Q: The target is a DUF3427 domain-containing protein from Micrococcaceae, possibly a single domain of it: MVNGVVPFDPTNTTALLVTLEKSEKHFSPATMYKDYAISTDEFAWDSQSATTPESPTGQLFQHHEERGRRIVLFARQHRENALGPEPYMCLGTVKYISHEGSKPMHIRWSLDRPMPASMFQIAKIAS

The starting design is a 65-residue minibinder: MEEKIVMPVIVDGIEFEIVKDPDGTYKVKIGDNIVYVVKSDKNKTEEELIGAALYYILKEVLEKQ

This is the structural model for those sequences.
Amino acid sequence: MVNGVVPFDPTNTTALLVTLEKSEKHFSPATMYKDYAISTDEFAWDSQSATTPESPTGQLFQHHEERGRRIVLFARQHRENALGPEPYMCLGTVKYISHEGSKPMHIRWSLDRPMPASMFQIAKIAS
Amino acid sequence: MEEKIVMPVIVDGIEFEIVKDPDGTYKVKIGDNIVYVVKSDKNKTEEELIGAALYYILKEVLEKQ
Repeated sequence: MVNGVVPFDPTNTTALLVTLEKSEKHFSPATMYKDYAISTDEFAWDSQSATTPESPTGQLFQHHEERGRRIVLFARQHRENALGPEPYMCLGTVKYISHEGSKPMHIRWSLDRPMPASMFQIAKIAS
Repeated sequence: MEEKIVMPVIVDGIEFEIVKDPDGTYKVKIGDNIVYVVKSDKNKTEEELIGAALYYILKEVLEKQ
């Protein structure tokens, strides 16, 4: 799973799984740098390409806080390394700030807890 | 057949592994220790079963603070 949206409805939680450095084999150069850290507590993230602001998923992202939906960000630099799948690092809960566009939505998330400096250095360069 | 590592996850410095047994059962491990077994459910997708494992991990670490 390169990037994903993994809902767990029984606890009203959605995990966002992000691989920051995308393989050229699976992505065009134009899409390789869509997910990145703006600062240690703000992250730019593209939705799946079918998601519109009016769709159920798009509305959930925009209104997750008032609906009690917990959104948790996980990030890794690469999909895999020589030892197998590279671990995702949990960056904690995030809150919707804004979006631009549709198909995909370009969303800005606020992290409730600043990301570690090492992850920030990796994620800011991906842009 | 051996278990397959599906998704390693690090939360607050603790490395968990979501693994899949040959019989299709998903589990969460810390090192060699099984700390959670996802309940089998033929009506759930693989993504939903992985989500259950992720929720367990989040509960054990984030909700204990």

How does it sit on the target?

A: Every structure and binding verdict here is computed, not measured. The binder's first strand pairs with a target strand, with backbone hydrogen bonds from Pro8 to target Tyr88 and from Ile10 to target Tyr88 and Cys90. Binder Met7 rests against target Leu17 and Tyr88, Val9 against target Phe74, and Val11 against target Cys90.

From the binder's helix, Ala52 and Tyr55 meet target Phe8, while Leu54 and Leu58 share target Phe74. Salt bridges join binder Asp12 to target Arg113 and binder Glu63 to target Arg70.

Q: With that as the reference, does mutating binder Pro8 to Arg and Tyr55 to Trp strengthen its hold?

A: No, predicted binding stays roughly where it was. Arg8 keeps the strand pairing and the contact with target Pro87, trading packing against target Pro85 and Glu86 for a hydrogen bond to the Pro85 backbone. Trp55 touches target Phe8 and Thr11 just as tyrosine does. Neither mutation is kept.

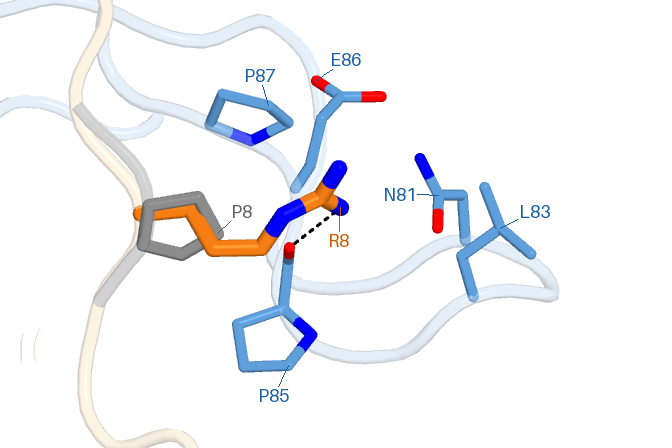
Binder Pro8 to Arg near target Pro85, Glu86 and Pro87, with the old side chain gray, the new one orange and target residues blue. Throughout, dashed lines are the polar contacts of just the one model drawn; only those that persist from model to model count as bonds in the text.

Q: Rate Ile5 to Gln as positive, negative or null for affinity.

A: Negative, the prediction says. On the first strand, Ile5 only grazes target Pro85, and glutamine makes fuller contact, so the contacts don't explain the loss. Isoleucine's preference for strands may matter.

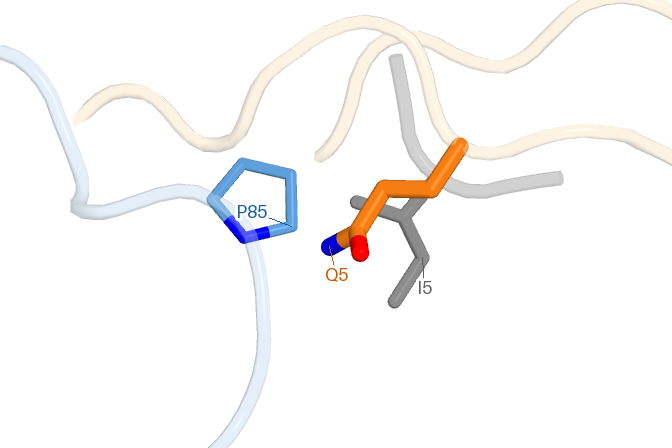
Binder Ile5 to Gln beside target Pro85.

Q: I'm thinking about Glu47 to Asp in the helix. Worth it?

A: Not for binding; no change is expected. Glu47 brushes target Val5, Val6 and Pro7, whereas the shorter aspartate, with the same charge, settles against target Val2. The reference stays.

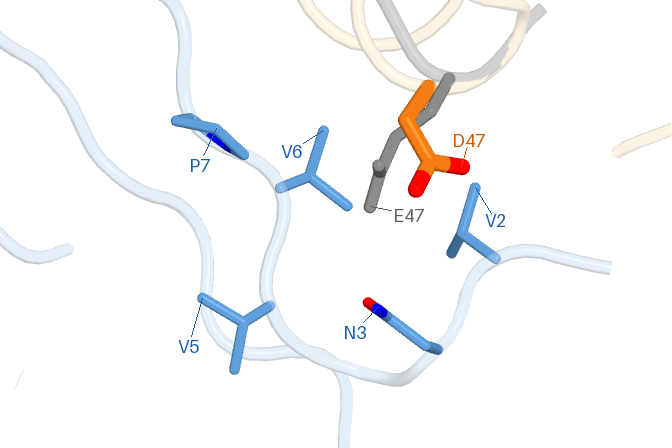
Binder Glu47 to Asp with target Val2, Val5, Val6 and Pro7.

Q: Claim: the mutant with Met7 to Ala and Ile10 to Leu beats the reference. Agree or disagree?

A: Disagree; it is predicted to bind far worse. In the reference, these strand residues cover target Leu17, Tyr88 and Pro87. The mutant cannot be placed reliably, so its contacts are unknown. Alanine removes most of a hydrophobic side chain and leucine suits strands less than isoleucine, so either could be responsible.

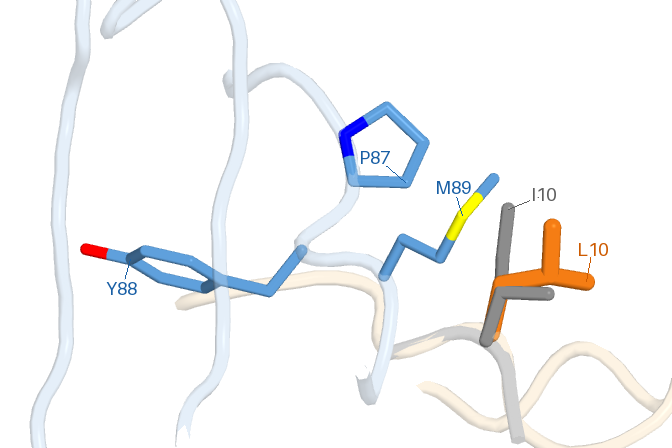
Binder Ile10 to Leu with target Pro87, Tyr88 and Met89.

Q: Should Tyr55 to Glu go into affinity maturation?

A: Yes; it seems to boost predicted binding, and this mutant becomes the reference. Glu55 still touches target Phe8 but leaves target Thr11. Its helix neighbors Leu54 and Leu58 now reach Phe8 too, while binder Met7 loses target Leu17. Removing the bulky ring may let the leucines close around the target's phenylalanine.

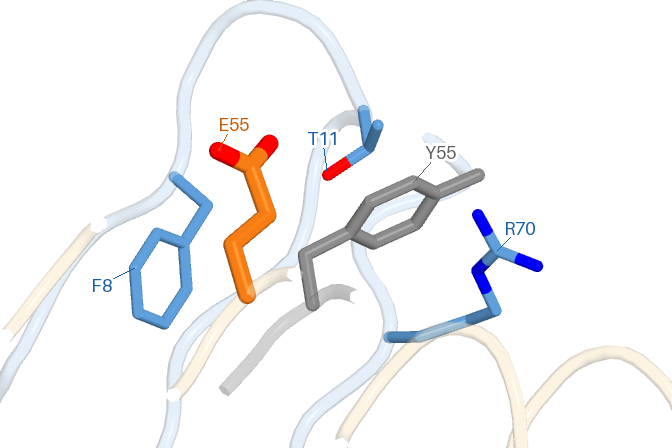
Binder Tyr55 to Glu with target Phe8, Thr11 and Arg70.

Q: Does Ile10 to Arg, together with Gln65 to Thr, tighten the binder's grip?

A: No, modelled binding gets far weaker. Arg10 keeps the backbone hydrogen bonds but gives up isoleucine's packing against target Pro87. Target Leu17 also passes from binder Leu54 to Met7. Position 65, at the binder's tail, has no lasting contact either way, so Arg10 is the likelier cause, though it isn't isolated.

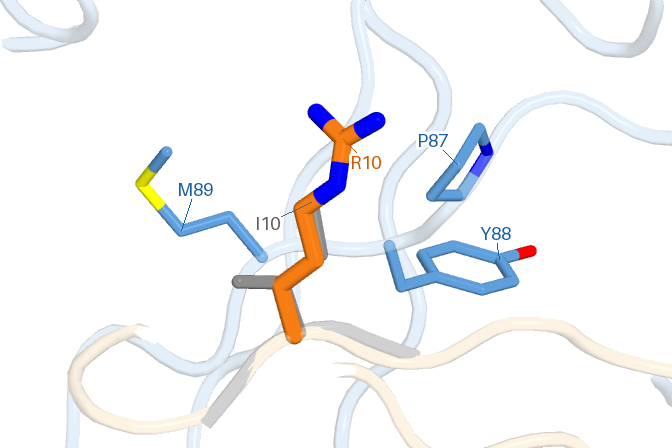
Binder Ile10 to Arg with target Pro87, Tyr88 and Met89.

Q: How would you rate Glu47 to Phe plus Glu55 to Phe: positive, negative or null?

A: Most likely negative, as computed. Position 47 moves from target Val2 to Met1. Phe55 adds target Thr13, Thr14 and Ala15 to its Phe8 contact, and binder Met7 regains target Leu17, but binder Leu54 and Leu58 both lose Phe8. That fits the idea that a ring at 55 crowds out the leucines, although Phe47 may share the blame.

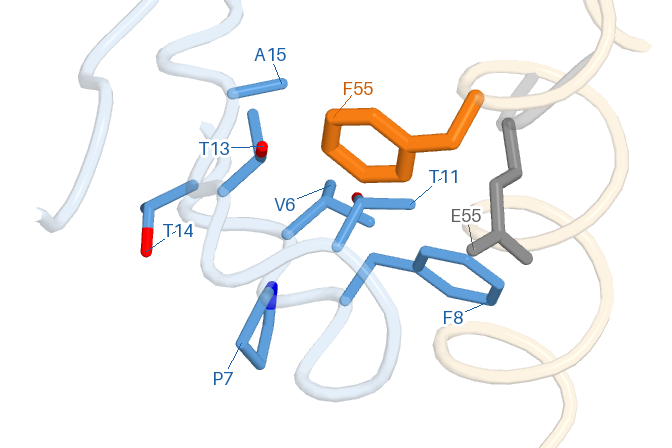
Binder Glu55 to Phe with target Phe8, Thr13, Thr14 and Ala15.

Q: What about Met7 to Val with Ile10 to Arg? Worth trying?

A: Probably not; binding is predicted to fall sharply. Val7 still touches target Tyr88, but Arg10 again lacks the contact with target Pro87. Among other shifts, binder Leu54 loses target Phe8 and Leu17, while binder Ala52 gains Phe8. Both Arg10 mutants fare badly with their backbone pairing intact, suggesting that the side chain matters too.

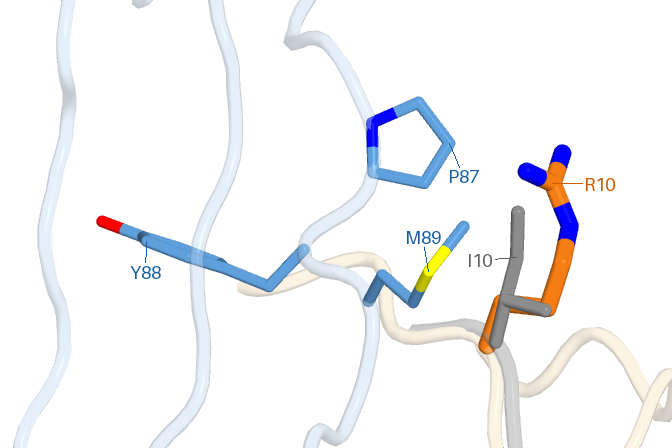
Binder Ile10 to Arg beside target Pro87, Tyr88 and Met89.

Q: Suppose I claim that Val6 to Ile with Pro8 to Asp makes a better binder than the reference. Do you agree?

A: I disagree; predicted binding is worse. Ile6 loses valine's faint contact with target Pro85. Asp8 keeps its backbone hydrogen bond and target Pro87 but loses target Pro85 and Glu86. The Arg8 mutant sheds that packing without evident cost, so repulsion from Glu86, or the lack of arginine's extra hydrogen bond, may be the difference. Ile6 could also contribute.

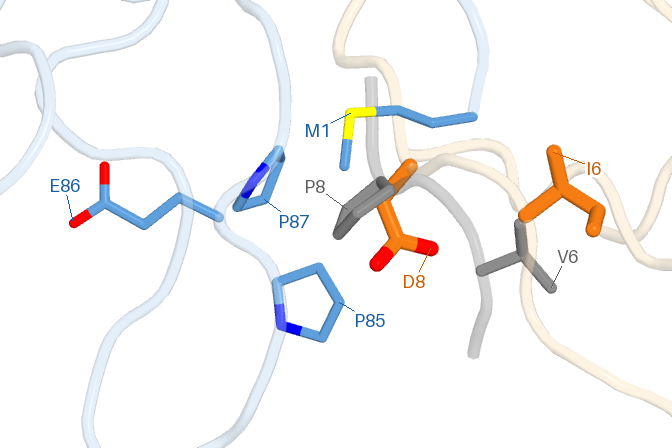
Binder Pro8 to Asp and Val6 to Ile with target Pro85, Glu86 and Pro87.

Q: Does Glu47 to Gln belong in affinity maturation?

A: It's optional; computed binding seems unaffected. Glutamine keeps target Val2 and adds target Asn3, so the charge here looks dispensable. The reference retains Glu47.

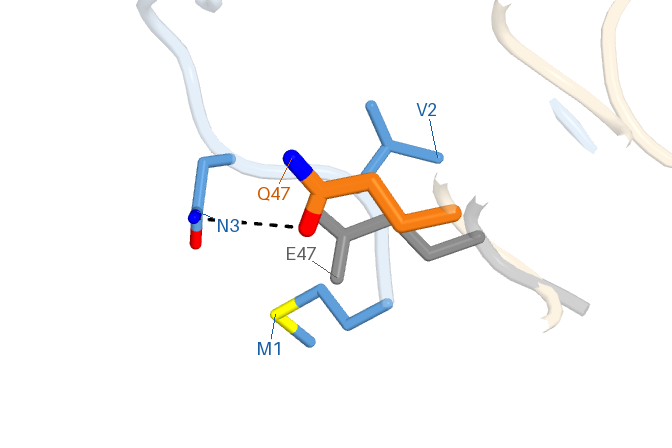
Binder Glu47 to Gln with target Met1, Val2 and Asn3.

Q: Do Val9 to Ile and Leu58 to Phe together strengthen binding?

A: No, it is predicted to get much weaker. On the strand, Ile9 keeps target Phe74 and adds Tyr88. On the helix, Phe58 keeps target Val72 but exchanges target Phe8 and Phe74 for Arg70 and Thr93. Binder Leu54 loses Phe8 as well. Either larger side chain may overfill this hydrophobic patch.

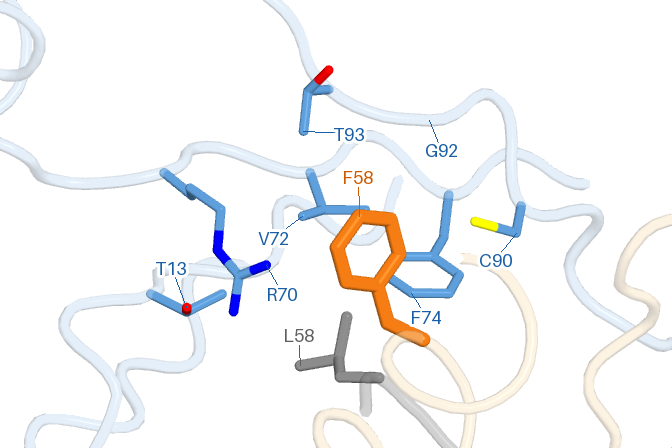
Binder Leu58 to Phe with target Arg70, Val72, Phe74 and Thr93.

Q: Positive, negative or null for Val9 to Tyr?

A: Strongly negative, by prediction. Tyrosine keeps valine's contact with target Phe74 and adds target Tyr88, so lost contacts don't explain it. Both mutants that enlarge position 9 do poorly, and this one has no other mutation, which suggests room for only a small side chain.

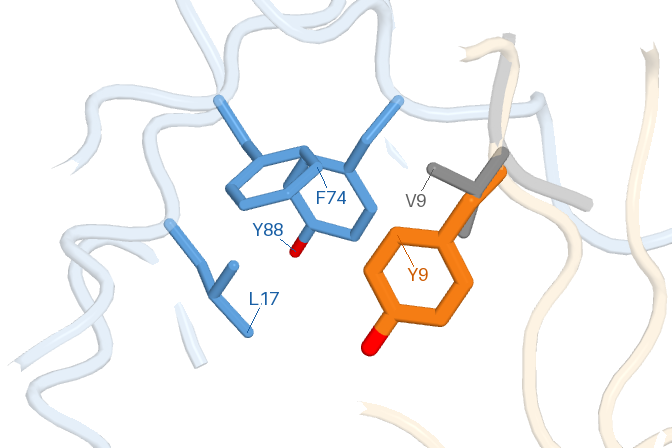
Binder Val9 to Tyr with target Leu17, Phe74 and Tyr88.

Q: I'm considering Glu15 to Gln with Gly51 to Glu. Is that worthwhile?

A: Probably, yes. A gain in binding is predicted, and both join Glu55 in the new reference. Position 15, on the second strand, only skims target Pro87 before and after. In the helix, Gly51 scarcely reaches target Phe8, whereas Glu51 lies against target Val6, and binder Leu58 gains target Thr13. Added packing and a steadier helix without glycine are plausible reasons, but neither mutation is assessed alone.

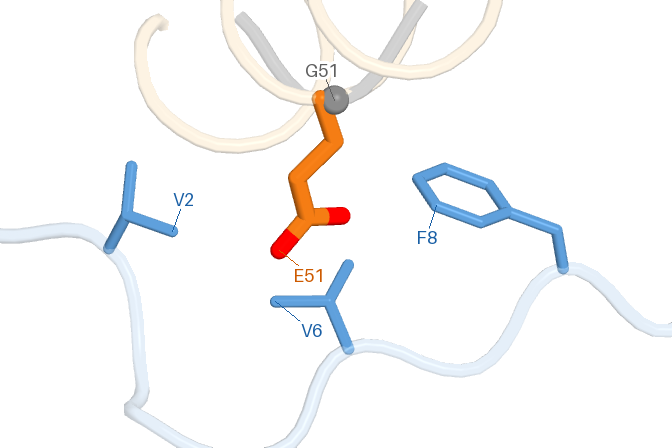
Binder Gly51 to Glu with target Val2, Val6 and Phe8.

Q: Claim: Lys64 to Asn improves on this reference. Agree or disagree?

A: Disagree; it is modelled as about equal and isn't kept. At this end of the helix, neither side chain makes a stable contact with the target.

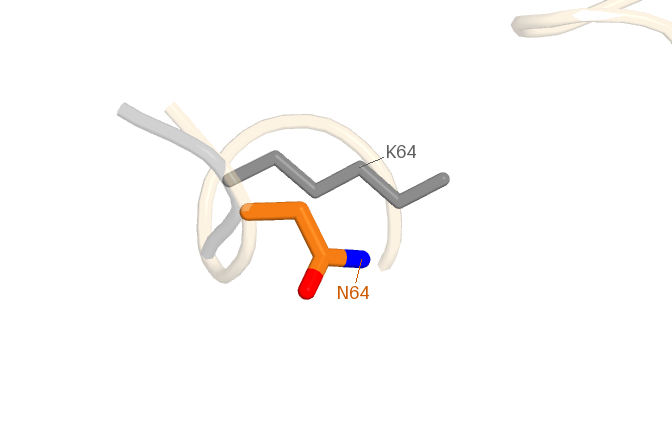
Binder Lys64 to Asn, with no target residue near enough to draw.

Q: Should Phe16 to Tyr and Glu17 to Asn be included for maturation?

A: They're optional; predicted binding seems unchanged. Neither second-strand position engages the target consistently, before or after, and the reference stands.

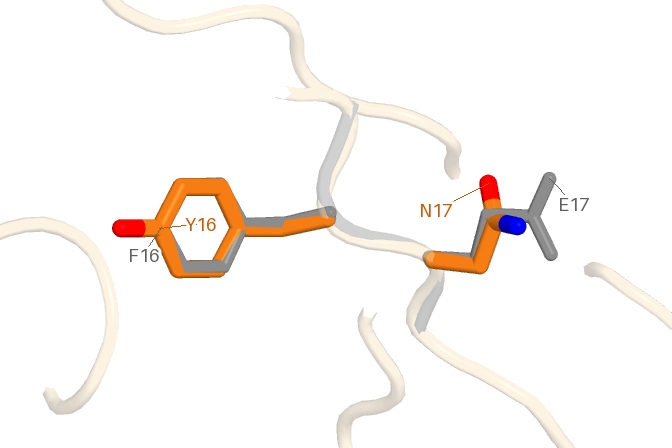
Binder Phe16 to Tyr and Glu17 to Asn, with no target residue close enough to show.

Q: Does Lys42 to Pro give a firmer hold?

A: No, binding is expected to stay about level. Proline can stiffen a loop, but this loop position has no persistent target contact with either residue. The mutation is left out.

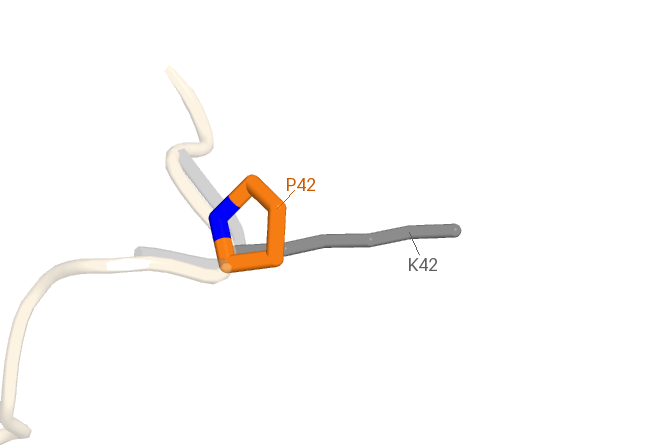
Binder Lys42 to Pro, with no target residue within drawing range.

Q: Which design comes out best overall?

A: The one carrying Glu15 to Gln, Gly51 to Glu and Tyr55 to Glu. It is predicted to bind far better than the start, with a confidently modelled interface. Its sequence is: MEEKIVMPVIVDGIQFEIVKDPDGTYKVKIGDNIVYVVKSDKNKTEEELIEAALEYILKEVLEKQ

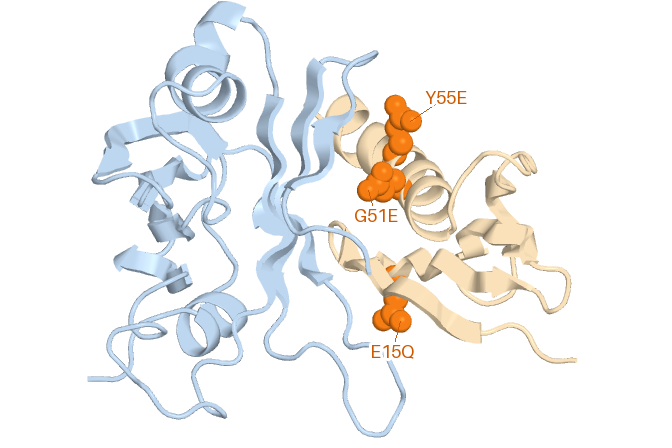
The whole final complex, with the target pale blue, the binder pale orange and side chains that differ from the start as orange spheres.

Q: So what does this target want from a binder?

A: The predictions favor a strand that pairs with target Tyr88 and Cys90 and carries well-fitted hydrophobic side chains: Met7 against target Tyr88, a small Val9 against target Phe74, and Ile10 against target Pro87. Binder position 8 appears to accept proline or arginine, and Asp12 retains its salt bridge to target Arg113.

On the binder's helix, they favor leucines at 54 and 58 around target Phe8, glutamate over an aromatic ring at 55, and probably a side chain at 51 that reaches target Val6. Binder position 47 tolerates aspartate or glutamine, and the mutations at 16, 17, 42 and 64 make little difference.

They disfavor tyrosine at binder position 9 and glutamine at 5. On the less certain evidence of paired mutations, they also argue against replacing Ile10, shrinking Met7, or placing aspartate at 8 or phenylalanine at 58. Extra contacts alone do not ensure better predicted binding; preserving the fit around target Phe8, Phe74 and Pro87 seems to matter more.